# Design notebook: a three-helix minibinder on a Shewanella STAS domain

The target was a STAS domain-containing protein from Shewanella, and the binder was a 71-residue minibinder. STAS domains are best known from bacterial regulators of sigma factors.

Target sequence: MAVQVERKANFLILTFSDELNIFTVREHWEVLMALRGEPVSQLLVDVSAVTDLDTAGIQLLAWFCHQLPVEESRQFLGGDNPVVSRLVTLFSPEAPSLAAWLGNQETQ

Starting binder sequence: MREEVREALEREVKSYLSSGRDPEEALFIYLFFFKELAKKGSLSEEIGKEVIKVFKRYGVKVENEEYEKLV

Folding the sequences together gives this model.
Amino acid sequence: MAVQVERKANFLILTFSDELNIFTVREHWEVLMALRGEPVSQLLVDVSAVTDLDTAGIQLLAWFCHQLPVEESRQFLGGDNPVVSRLVTLFSPEAPSLAAWLGNQETQ
Amino acid sequence: MREEVREALEREVKSYLSSGRDPEEALFIYLFFFKELAKKGSLSEEIGKEVIKVFKRYGVKVENEEYEKLV
Repeated sequence: MAVQVERKANFLILTFSDELNIFTVREHWEVLMALRGEPVSQLLVDVSAVTDLDTAGIQLLAWFCHQLPVEESRQFLGGDNPVVSRLVTLFSPEAPSLAAWLGNQETQ
Repeated sequence: MREEVREALEREVKSYLSSGRDPEEALFIYLFFFKELAKKGSLSEEIGKEVIKVFKRYGVKVENEEYEKLV
């Protein structure tokens, strides 16, 4: 299932569920490409329901973090999801902006 | 690049290639991410290079000239 997108005023919510990996990343990418360009005040990315994450998924997330001008805040929900936290820790030297994003959210 | 990262990359590409799905779909996405992230310095350029090496190691031809210089 592709990423679920909810937009309220200048707030954008992205909810990933199930697999976020090499088998699903193209579907997510196509949805996210359509969102490029317009600035938002707040971006919320929810990965709490993700059951599988690999390097393609990490690259998708890191890529999208740079696609929107975000004026006020970026938040990450589900950083304590073991599927996510284990992989982010493994890739933190290779994806420092994503690791900083997750670390700065303090489990919110 | 850490060896654990290299092993994870190879494992995921091998799994995909074994599935019978079109390798060009995955390669396109990885190369897109590589170009976008390498230019911004937010993700190690070495990850993109390693993914391309893995695809080539398993016999998938990378036909775009810009990507050929990555190996």

All structures and outcomes below were computed from predicted interfaces; none was measured in a laboratory.

The modelled site on the target combined greasy and polar surface. Ile22, Phe23, Val25, Trp29, Leu60, Trp63, Leu90 and Phe91 supplied the nonpolar part, while Asp54, Thr55, Gln59 and His66 offered charge or hydrogen bonds. In the starting design, binder helix 1 ran past Thr55, Phe23 and Leu90. Helix 2 placed Phe33 among target Val25, Trp29, Gln59, Leu60 and Trp63, and helix 3 touched the edge near Phe91 and Glu94.

## 1. Trial 1: p.Leu9Glu and p.Glu12Ala

Both changes fell on helix 1 of the binder. With them, the modelled interface deteriorated, and the starting design remained the best design so far. Leu9 had rested against target Thr55; Glu9 hydrogen-bonded to Thr55 and also touched Phe91. Glu12 had hydrogen-bonded to both the side chain and the backbone of Thr55, despite sitting near the like-charged Asp54. Ala12 kept only a contact with Asp54. The lost hydrogen bonds probably outweighed any relief from the charge clash, though the pair cannot be separated.

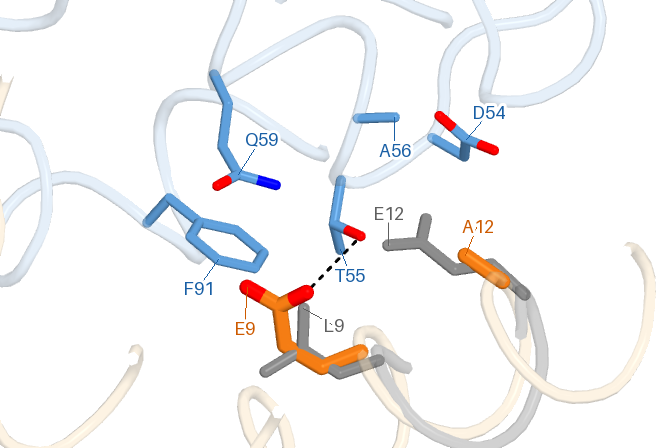
Close-up of p.Leu9Glu and p.Glu12Ala near target Asp54, Thr55 and Phe91, with the old side chains in gray, the new ones in orange and the target's residues in blue. Here and below, any dashes link polar atoms that lie close in one sampled model; the text follows the consensus of the predictions, so the two can differ.

## 2. Trial 2: p.Leu37Met and p.Lys40Glu

These changes sat toward the end of helix 2. The calculation saw essentially no difference, so the starting design was kept. Leu37 had touched target Gln59, Ala62 and Trp63; Met37 held Gln59 and Trp63 and exchanged Ala62 for Leu60. Lys40 had lain against His66, whereas Glu40 hydrogen-bonded to Gln67. A likely reading is that each new side chain found a fair substitute for what it gave up, since methionine is also nonpolar and glutamate also polar.

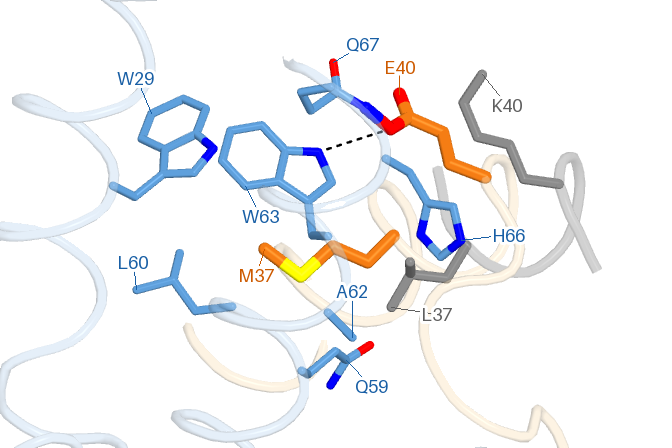
Close-up of p.Leu37Met and p.Lys40Glu beside target Leu60, Ala62, Trp63, His66 and Gln67.

## 3. Trial 3: p.Tyr16Ala and p.Ser42Phe

One change was on helix 1 and the other in the loop before helix 3. The combination was disfavored by the calculation, and the starting design stayed in place. Tyr16 had covered target Ile22 and Phe23, but Ala16 reached only Ile22. Ser42 had hydrogen-bonded to His66; Phe42 instead spread over Ala62, His66, Leu102 and Gln105. Since position 42 gained surface contacts, the loss of the aromatic ring at position 16 may have cost more, but no variant tested either change alone.

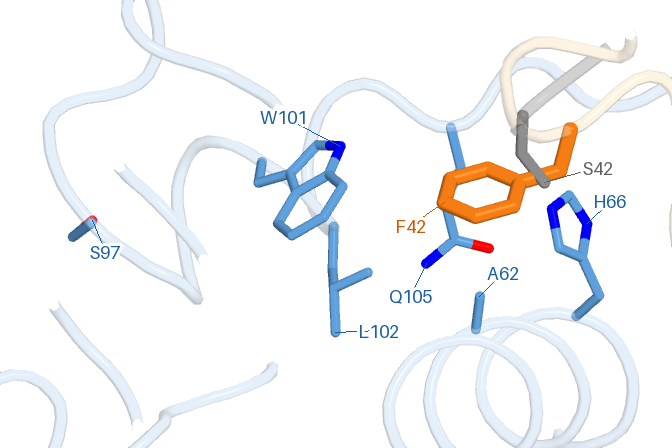
Close-up of p.Ser42Phe near target Ala62, His66, Leu102 and Gln105.

## 4. Trial 4: p.Val5Gly and p.Tyr30Thr

Position 5 is on helix 1 and position 30 on helix 2. A large predicted loss followed, and the starting design was retained. Val5 had touched target Leu90 and Phe91, and Tyr30 had covered Ile22 and Ala56. For the variant, the model settled on no reliable placement at either position, so there were no new contacts to compare. Both replacements are much smaller, and the missing nonpolar bulk is a plausible cause.

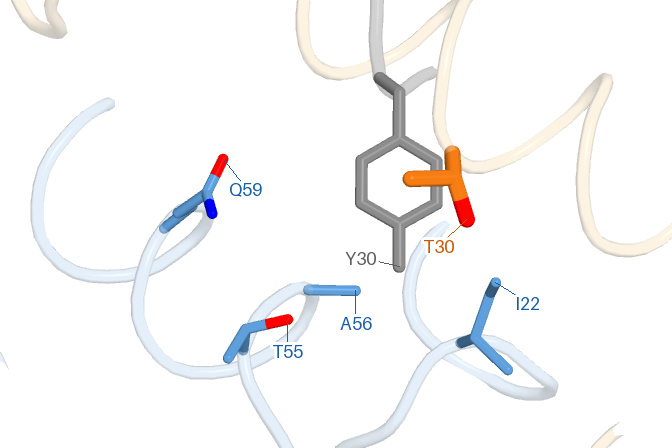
Close-up of p.Tyr30Thr near target Ile22, Thr55, Ala56 and Gln59.

## 5. Trial 5: p.Glu4Ile and p.Phe32Leu

These changes made one helix 1 position greasier and one helix 2 position smaller. The modelled interface deteriorated, leaving the starting design as the reference. Ile4 touched target Leu90 just as Glu4 had. Phe32 had bridged Trp29 and Trp63, while Leu32 reached only Trp29. Losing an aromatic partner for Trp63 could account for the result, yet the share owed to each change remained unknown.

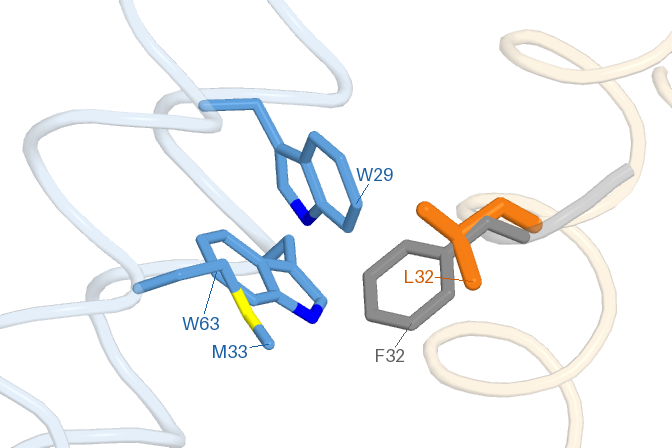
Close-up of p.Phe32Leu beside target Trp29 and Trp63.

## 6. Trial 6: p.Val5Ala and p.Phe55Tyr

The first change was on helix 1, the second on helix 3 at a position with no steady contact with the target. This pair brought a predicted gain and became the best design so far, so Ala5 and Tyr55 were carried forward. Ala5 still touched target Leu90 and Phe91, as Val5 had. Nearby, binder Arg2 gained a hydrogen bond to the backbone of Thr89, and Met1 came to rest on Glu94. The smaller alanine may have let the binder's start settle closer, but Tyr55 offered no contact by which to judge its part.

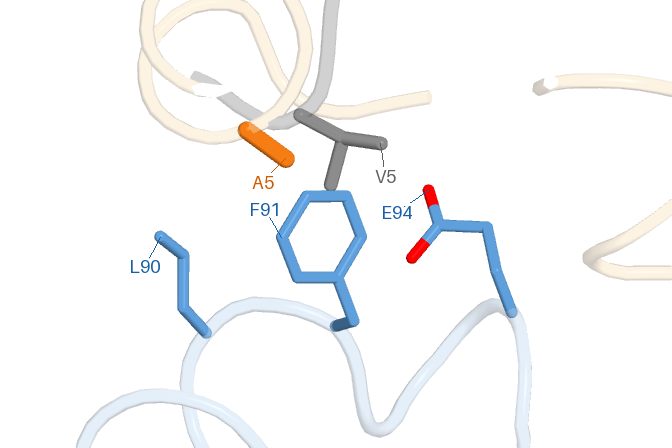
Close-up of p.Val5Ala near target Leu90, Phe91 and Glu94.

## 7. Trial 7: p.Glu12Ala and p.Phe32Leu

Two changes seen earlier with other partners were now joined on the improved design. The calculation strongly disfavored them, and the trial 6 design was kept. Glu12 had again hydrogen-bonded to the side chain and backbone of target Thr55; Ala12 touched only Asp54. Leu32 kept Trp29 but gave up Trp63. Alanine has no polar group in its side chain to replace glutamate's hydrogen bonds, which probably contributed to the loss.

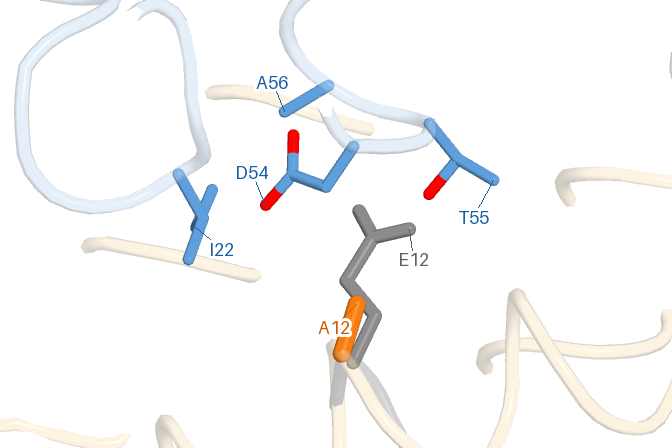
Close-up of p.Glu12Ala near target Asp54 and Thr55.

## 8. Trial 8: p.Glu12Leu and p.Ser15Asn

Both changes lay on helix 1. The modelled interface deteriorated sharply, and the trial 6 design stayed the best so far. Leu12 touched target Asp54 but made none of Glu12's hydrogen bonds to Thr55. At position 15, serine and asparagine alike only grazed Phe23. The clearer difference was therefore at position 12, where a nonpolar side chain beside a charged aspartate and a polar threonine seems a poor match.

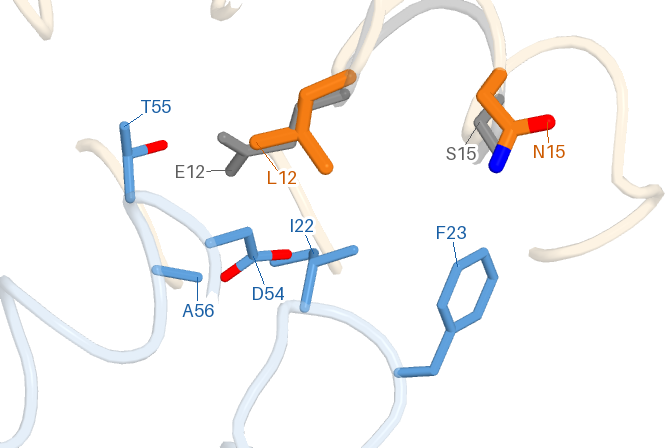
Close-up of p.Glu12Leu and p.Ser15Asn near target Phe23, Asp54 and Thr55.

## 9. Trial 9: p.Arg2Leu and p.Ser42His

These changes affected the loop at the binder's start and the loop before helix 3. A large predicted loss resulted, and neither was carried forward. Arg2 had hydrogen-bonded to the backbones of target Thr89 and Leu90 while lying against Leu90 and Pro93. Ser42 by then made only a marginal contact with Glu94. The model gave no dependable position for the new side chains. Leucine cannot form arginine's side-chain hydrogen bonds, a likely part of the cost.

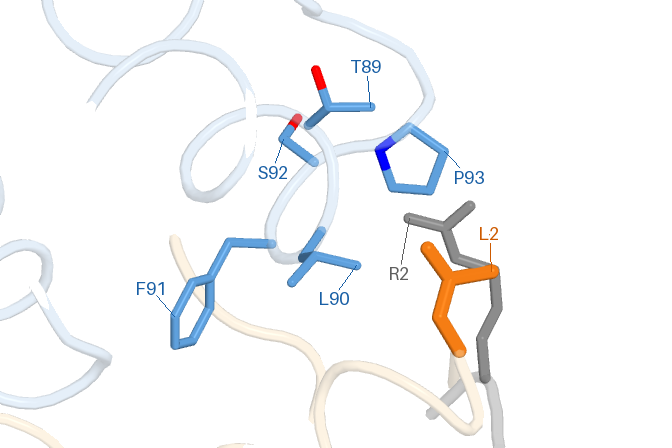
Close-up of p.Arg2Leu near target Thr89, Leu90 and Pro93.

## 10. Trial 10: p.Ala5Val and p.Glu12Asp

The first change restored the starting residue at position 5; the second shortened the acid at position 12. Together they were disfavored by the calculation, so Ala5 and Glu12 stayed. Val5 touched target Leu90 and Phe91 as Ala5 had, and Asp12 reproduced every listed contact of Glu12 with Asp54 and Thr55. The changed positions themselves thus explain little. Arg2, however, lost its hydrogen bond to the backbone of Thr89 and its contact with Leu90, which may have mattered.

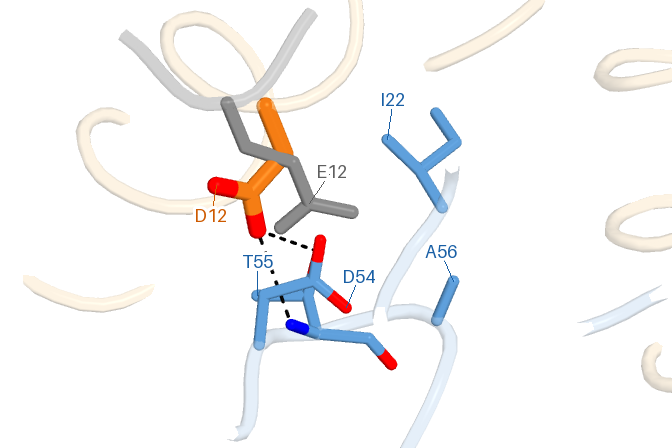
Close-up of p.Glu12Asp near target Asp54 and Thr55.

## 11. Trial 11: p.Leu9Asp and p.Arg21Lys

One change was on helix 1, the other in the loop leading to helix 2. The modelled interface deteriorated by a wide margin, and the trial 6 design held its place. Leu9 had rested on target Thr55, while Arg21 had hydrogen-bonded to the backbone of Phe23 and lain against its ring. No trustworthy contacts could be read for either replacement. Lysine keeps arginine's positive charge, so the charged, shorter aspartate in place of a greasy leucine is the more obvious suspect, though not an isolated one.

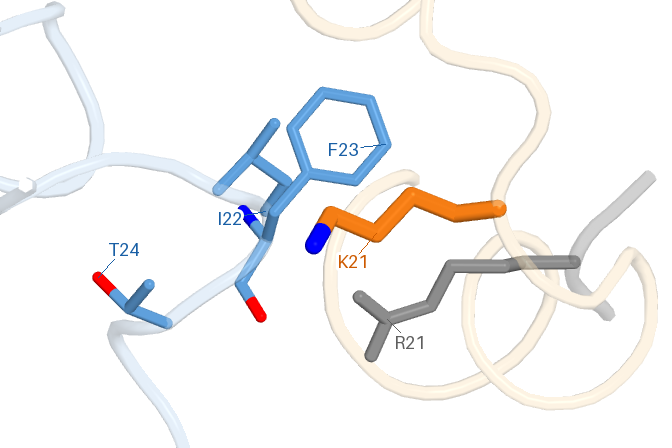
Close-up of p.Arg21Lys near target Phe23, with the variant laid onto the earlier design's pose.

## 12. Trial 12: p.Phe32Leu and p.Ser44Ala

These changes were on helix 2 and near the start of helix 3. The calculation favored the pair, which became the best design so far, and Leu32 and Ala44 were carried forward. Leu32 still touched target Trp29 and lost Trp63, as in trials 5 and 7. Ser44 had made no steady contact, whereas the backbone of Ala44 hydrogen-bonded to Gln59. Tyr30 also gained a contact with Gln59, and Lys40 regained His66. A small resettling of the binder may lie behind the gain, but the contacts do not show which change produced it.

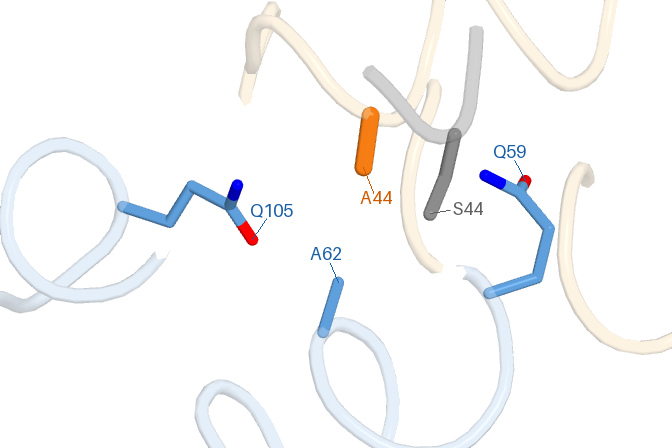
Close-up of p.Ser44Ala near target Gln59, with the old binder laid onto the new pose.

## 13. Trial 13: p.Ser15Ala and p.Glu25Asp

Position 15 is on helix 1 and position 25 on helix 2. The result was a large predicted loss, and the trial 12 design was kept. Glu25 had formed a salt bridge with target Arg26; Asp25 had no steady contact. Ala15 only grazed Phe23, where Ser15 had made no steady contact. Aspartate carries the same charge on a shorter side chain, so it may simply have failed to reach Arg26.

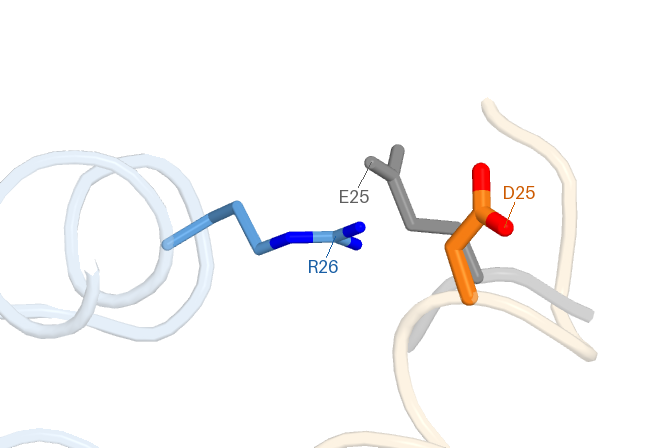
Close-up of p.Glu25Asp near target Arg26.

## 14. Trial 14: p.Leu9Ile and p.Lys40Tyr

Here a helix 1 leucine became its branched relative, and a helix 2 lysine became aromatic. The modelled interface deteriorated severely, and the trial 12 design remained the best so far. Leu9 had touched target Thr55 and Phe91, but Ile9 kept only Phe91. Lys40 had lain against His66; Tyr40 instead hydrogen-bonded to Arg36. The whole binder also shifted, perhaps because the bulkier tyrosine did not fit the old arrangement.

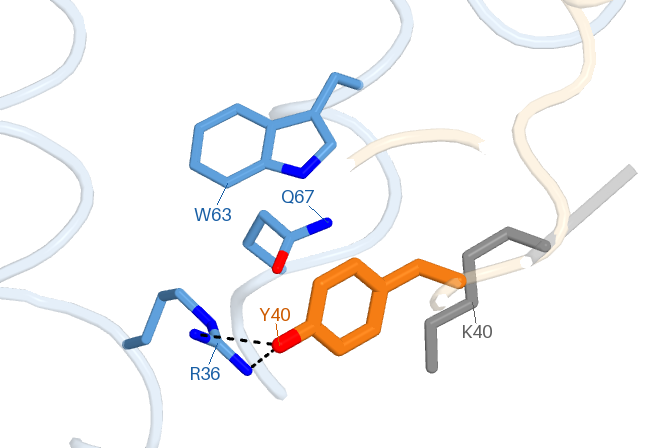
Close-up of p.Lys40Tyr near target Arg36, Trp63 and Gln67, with the old binder laid onto the new pose.

## 15. Trial 15: p.Leu9Phe and p.Phe33Ile

An aromatic ring was added on helix 1 and another removed from helix 2. This was strongly disfavored by the calculation, and neither change was kept. Phe9 touched target Thr55 but no longer Phe91. Phe33 had reached Val25, Trp29, Gln59, Leu60 and Trp63, while Ile33 met only Gln59 and Leu60. Isoleucine is smaller and lacks a ring to set against the two tryptophans, which probably weakened the predicted interface.

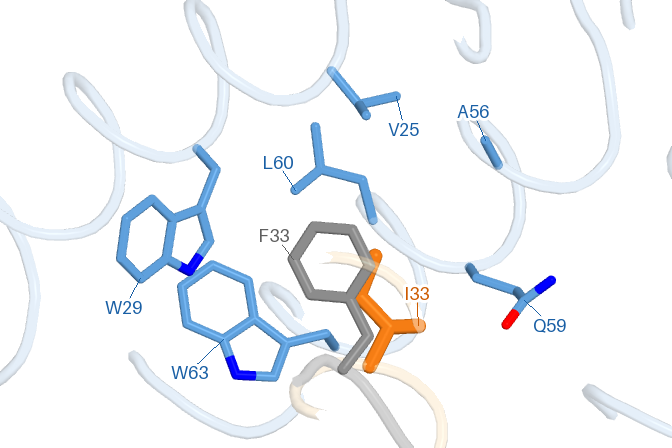
Close-up of p.Phe33Ile among target Val25, Trp29, Gln59, Leu60 and Trp63.

## 16. Trial 16: p.Leu37Thr and p.Lys40Tyr

Both changes lay on the later part of helix 2. A large predicted loss followed, and the trial 12 design was retained. Leu37 had touched target Ala62 and His66, whereas Thr37 touched Trp63 instead. Tyr40 stayed against His66, as Lys40 had been. Threonine is smaller and more polar than leucine, a possible weakness at this largely nonpolar spot, but tyrosine's share could not be separated.

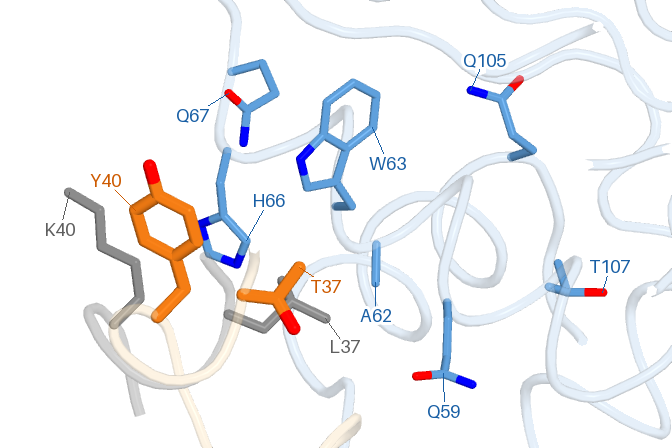
Close-up of p.Leu37Thr and p.Lys40Tyr near target Ala62, Trp63 and His66.

## The overall best design

The trial 12 design finished as the overall best, with a large predicted gain over the start. It carried p.Val5Ala, p.Phe32Leu, p.Ser44Ala and p.Phe55Tyr.

Final binder sequence: MREEAREALEREVKSYLSSGRDPEEALFIYLLFFKELAKKGSLAEEIGKEVIKVYKRYGVKVENEEYEKLV

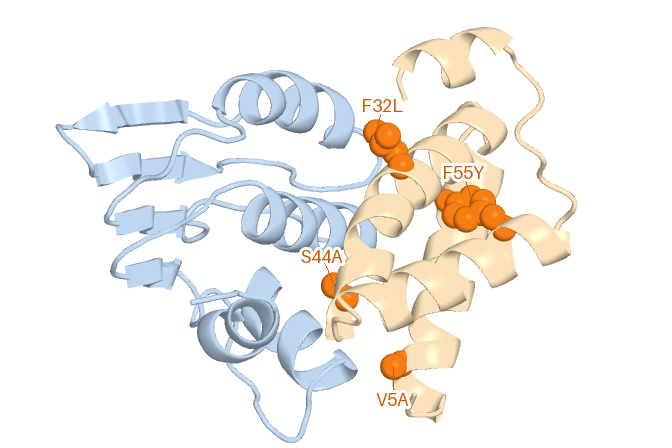
The whole final complex, with the target in pale blue, the binder in pale orange and the side chains that differ from the start as orange spheres.

## What this target wants from a binder

The predictions favored a large aromatic side chain at binder position 33, set among target Val25, Trp29, Leu60 and Trp63. Tyrosines at positions 16 and 30 appeared useful beside Ile22, with Tyr30 also reaching Thr55, Ala56 and Gln59; smaller replacements appeared only in losing pairs. Position 9 seemed to call for leucine, since acidic, branched and aromatic substitutes all came in pairs that lost.

Glu12 was the most consistent polar feature. Alanine and leucine gave up its hydrogen bonds to Thr55, and every pair that altered it lost, even the one with aspartate, which kept the contacts. Glu25 suited Arg26, and Arg2 suited the backbone near Thr89 and Leu90, each on the evidence of a single pair.

Small alanine was favored at position 5, though never tested alone. Leu32 lost in two pairs and gained beside Ala44, so its value seemed to depend on its surroundings. At position 37, methionine was tolerated and threonine was not, each alongside a change at position 40, where both pairs with tyrosine fared badly.

For this site, then, the predictions favor keeping large nonpolar side chains against the tryptophans and Ile22, and polar ones of the right length at Thr55 and Arg26. They advise against trimming the aromatics or putting plain greasy residues beside Asp54.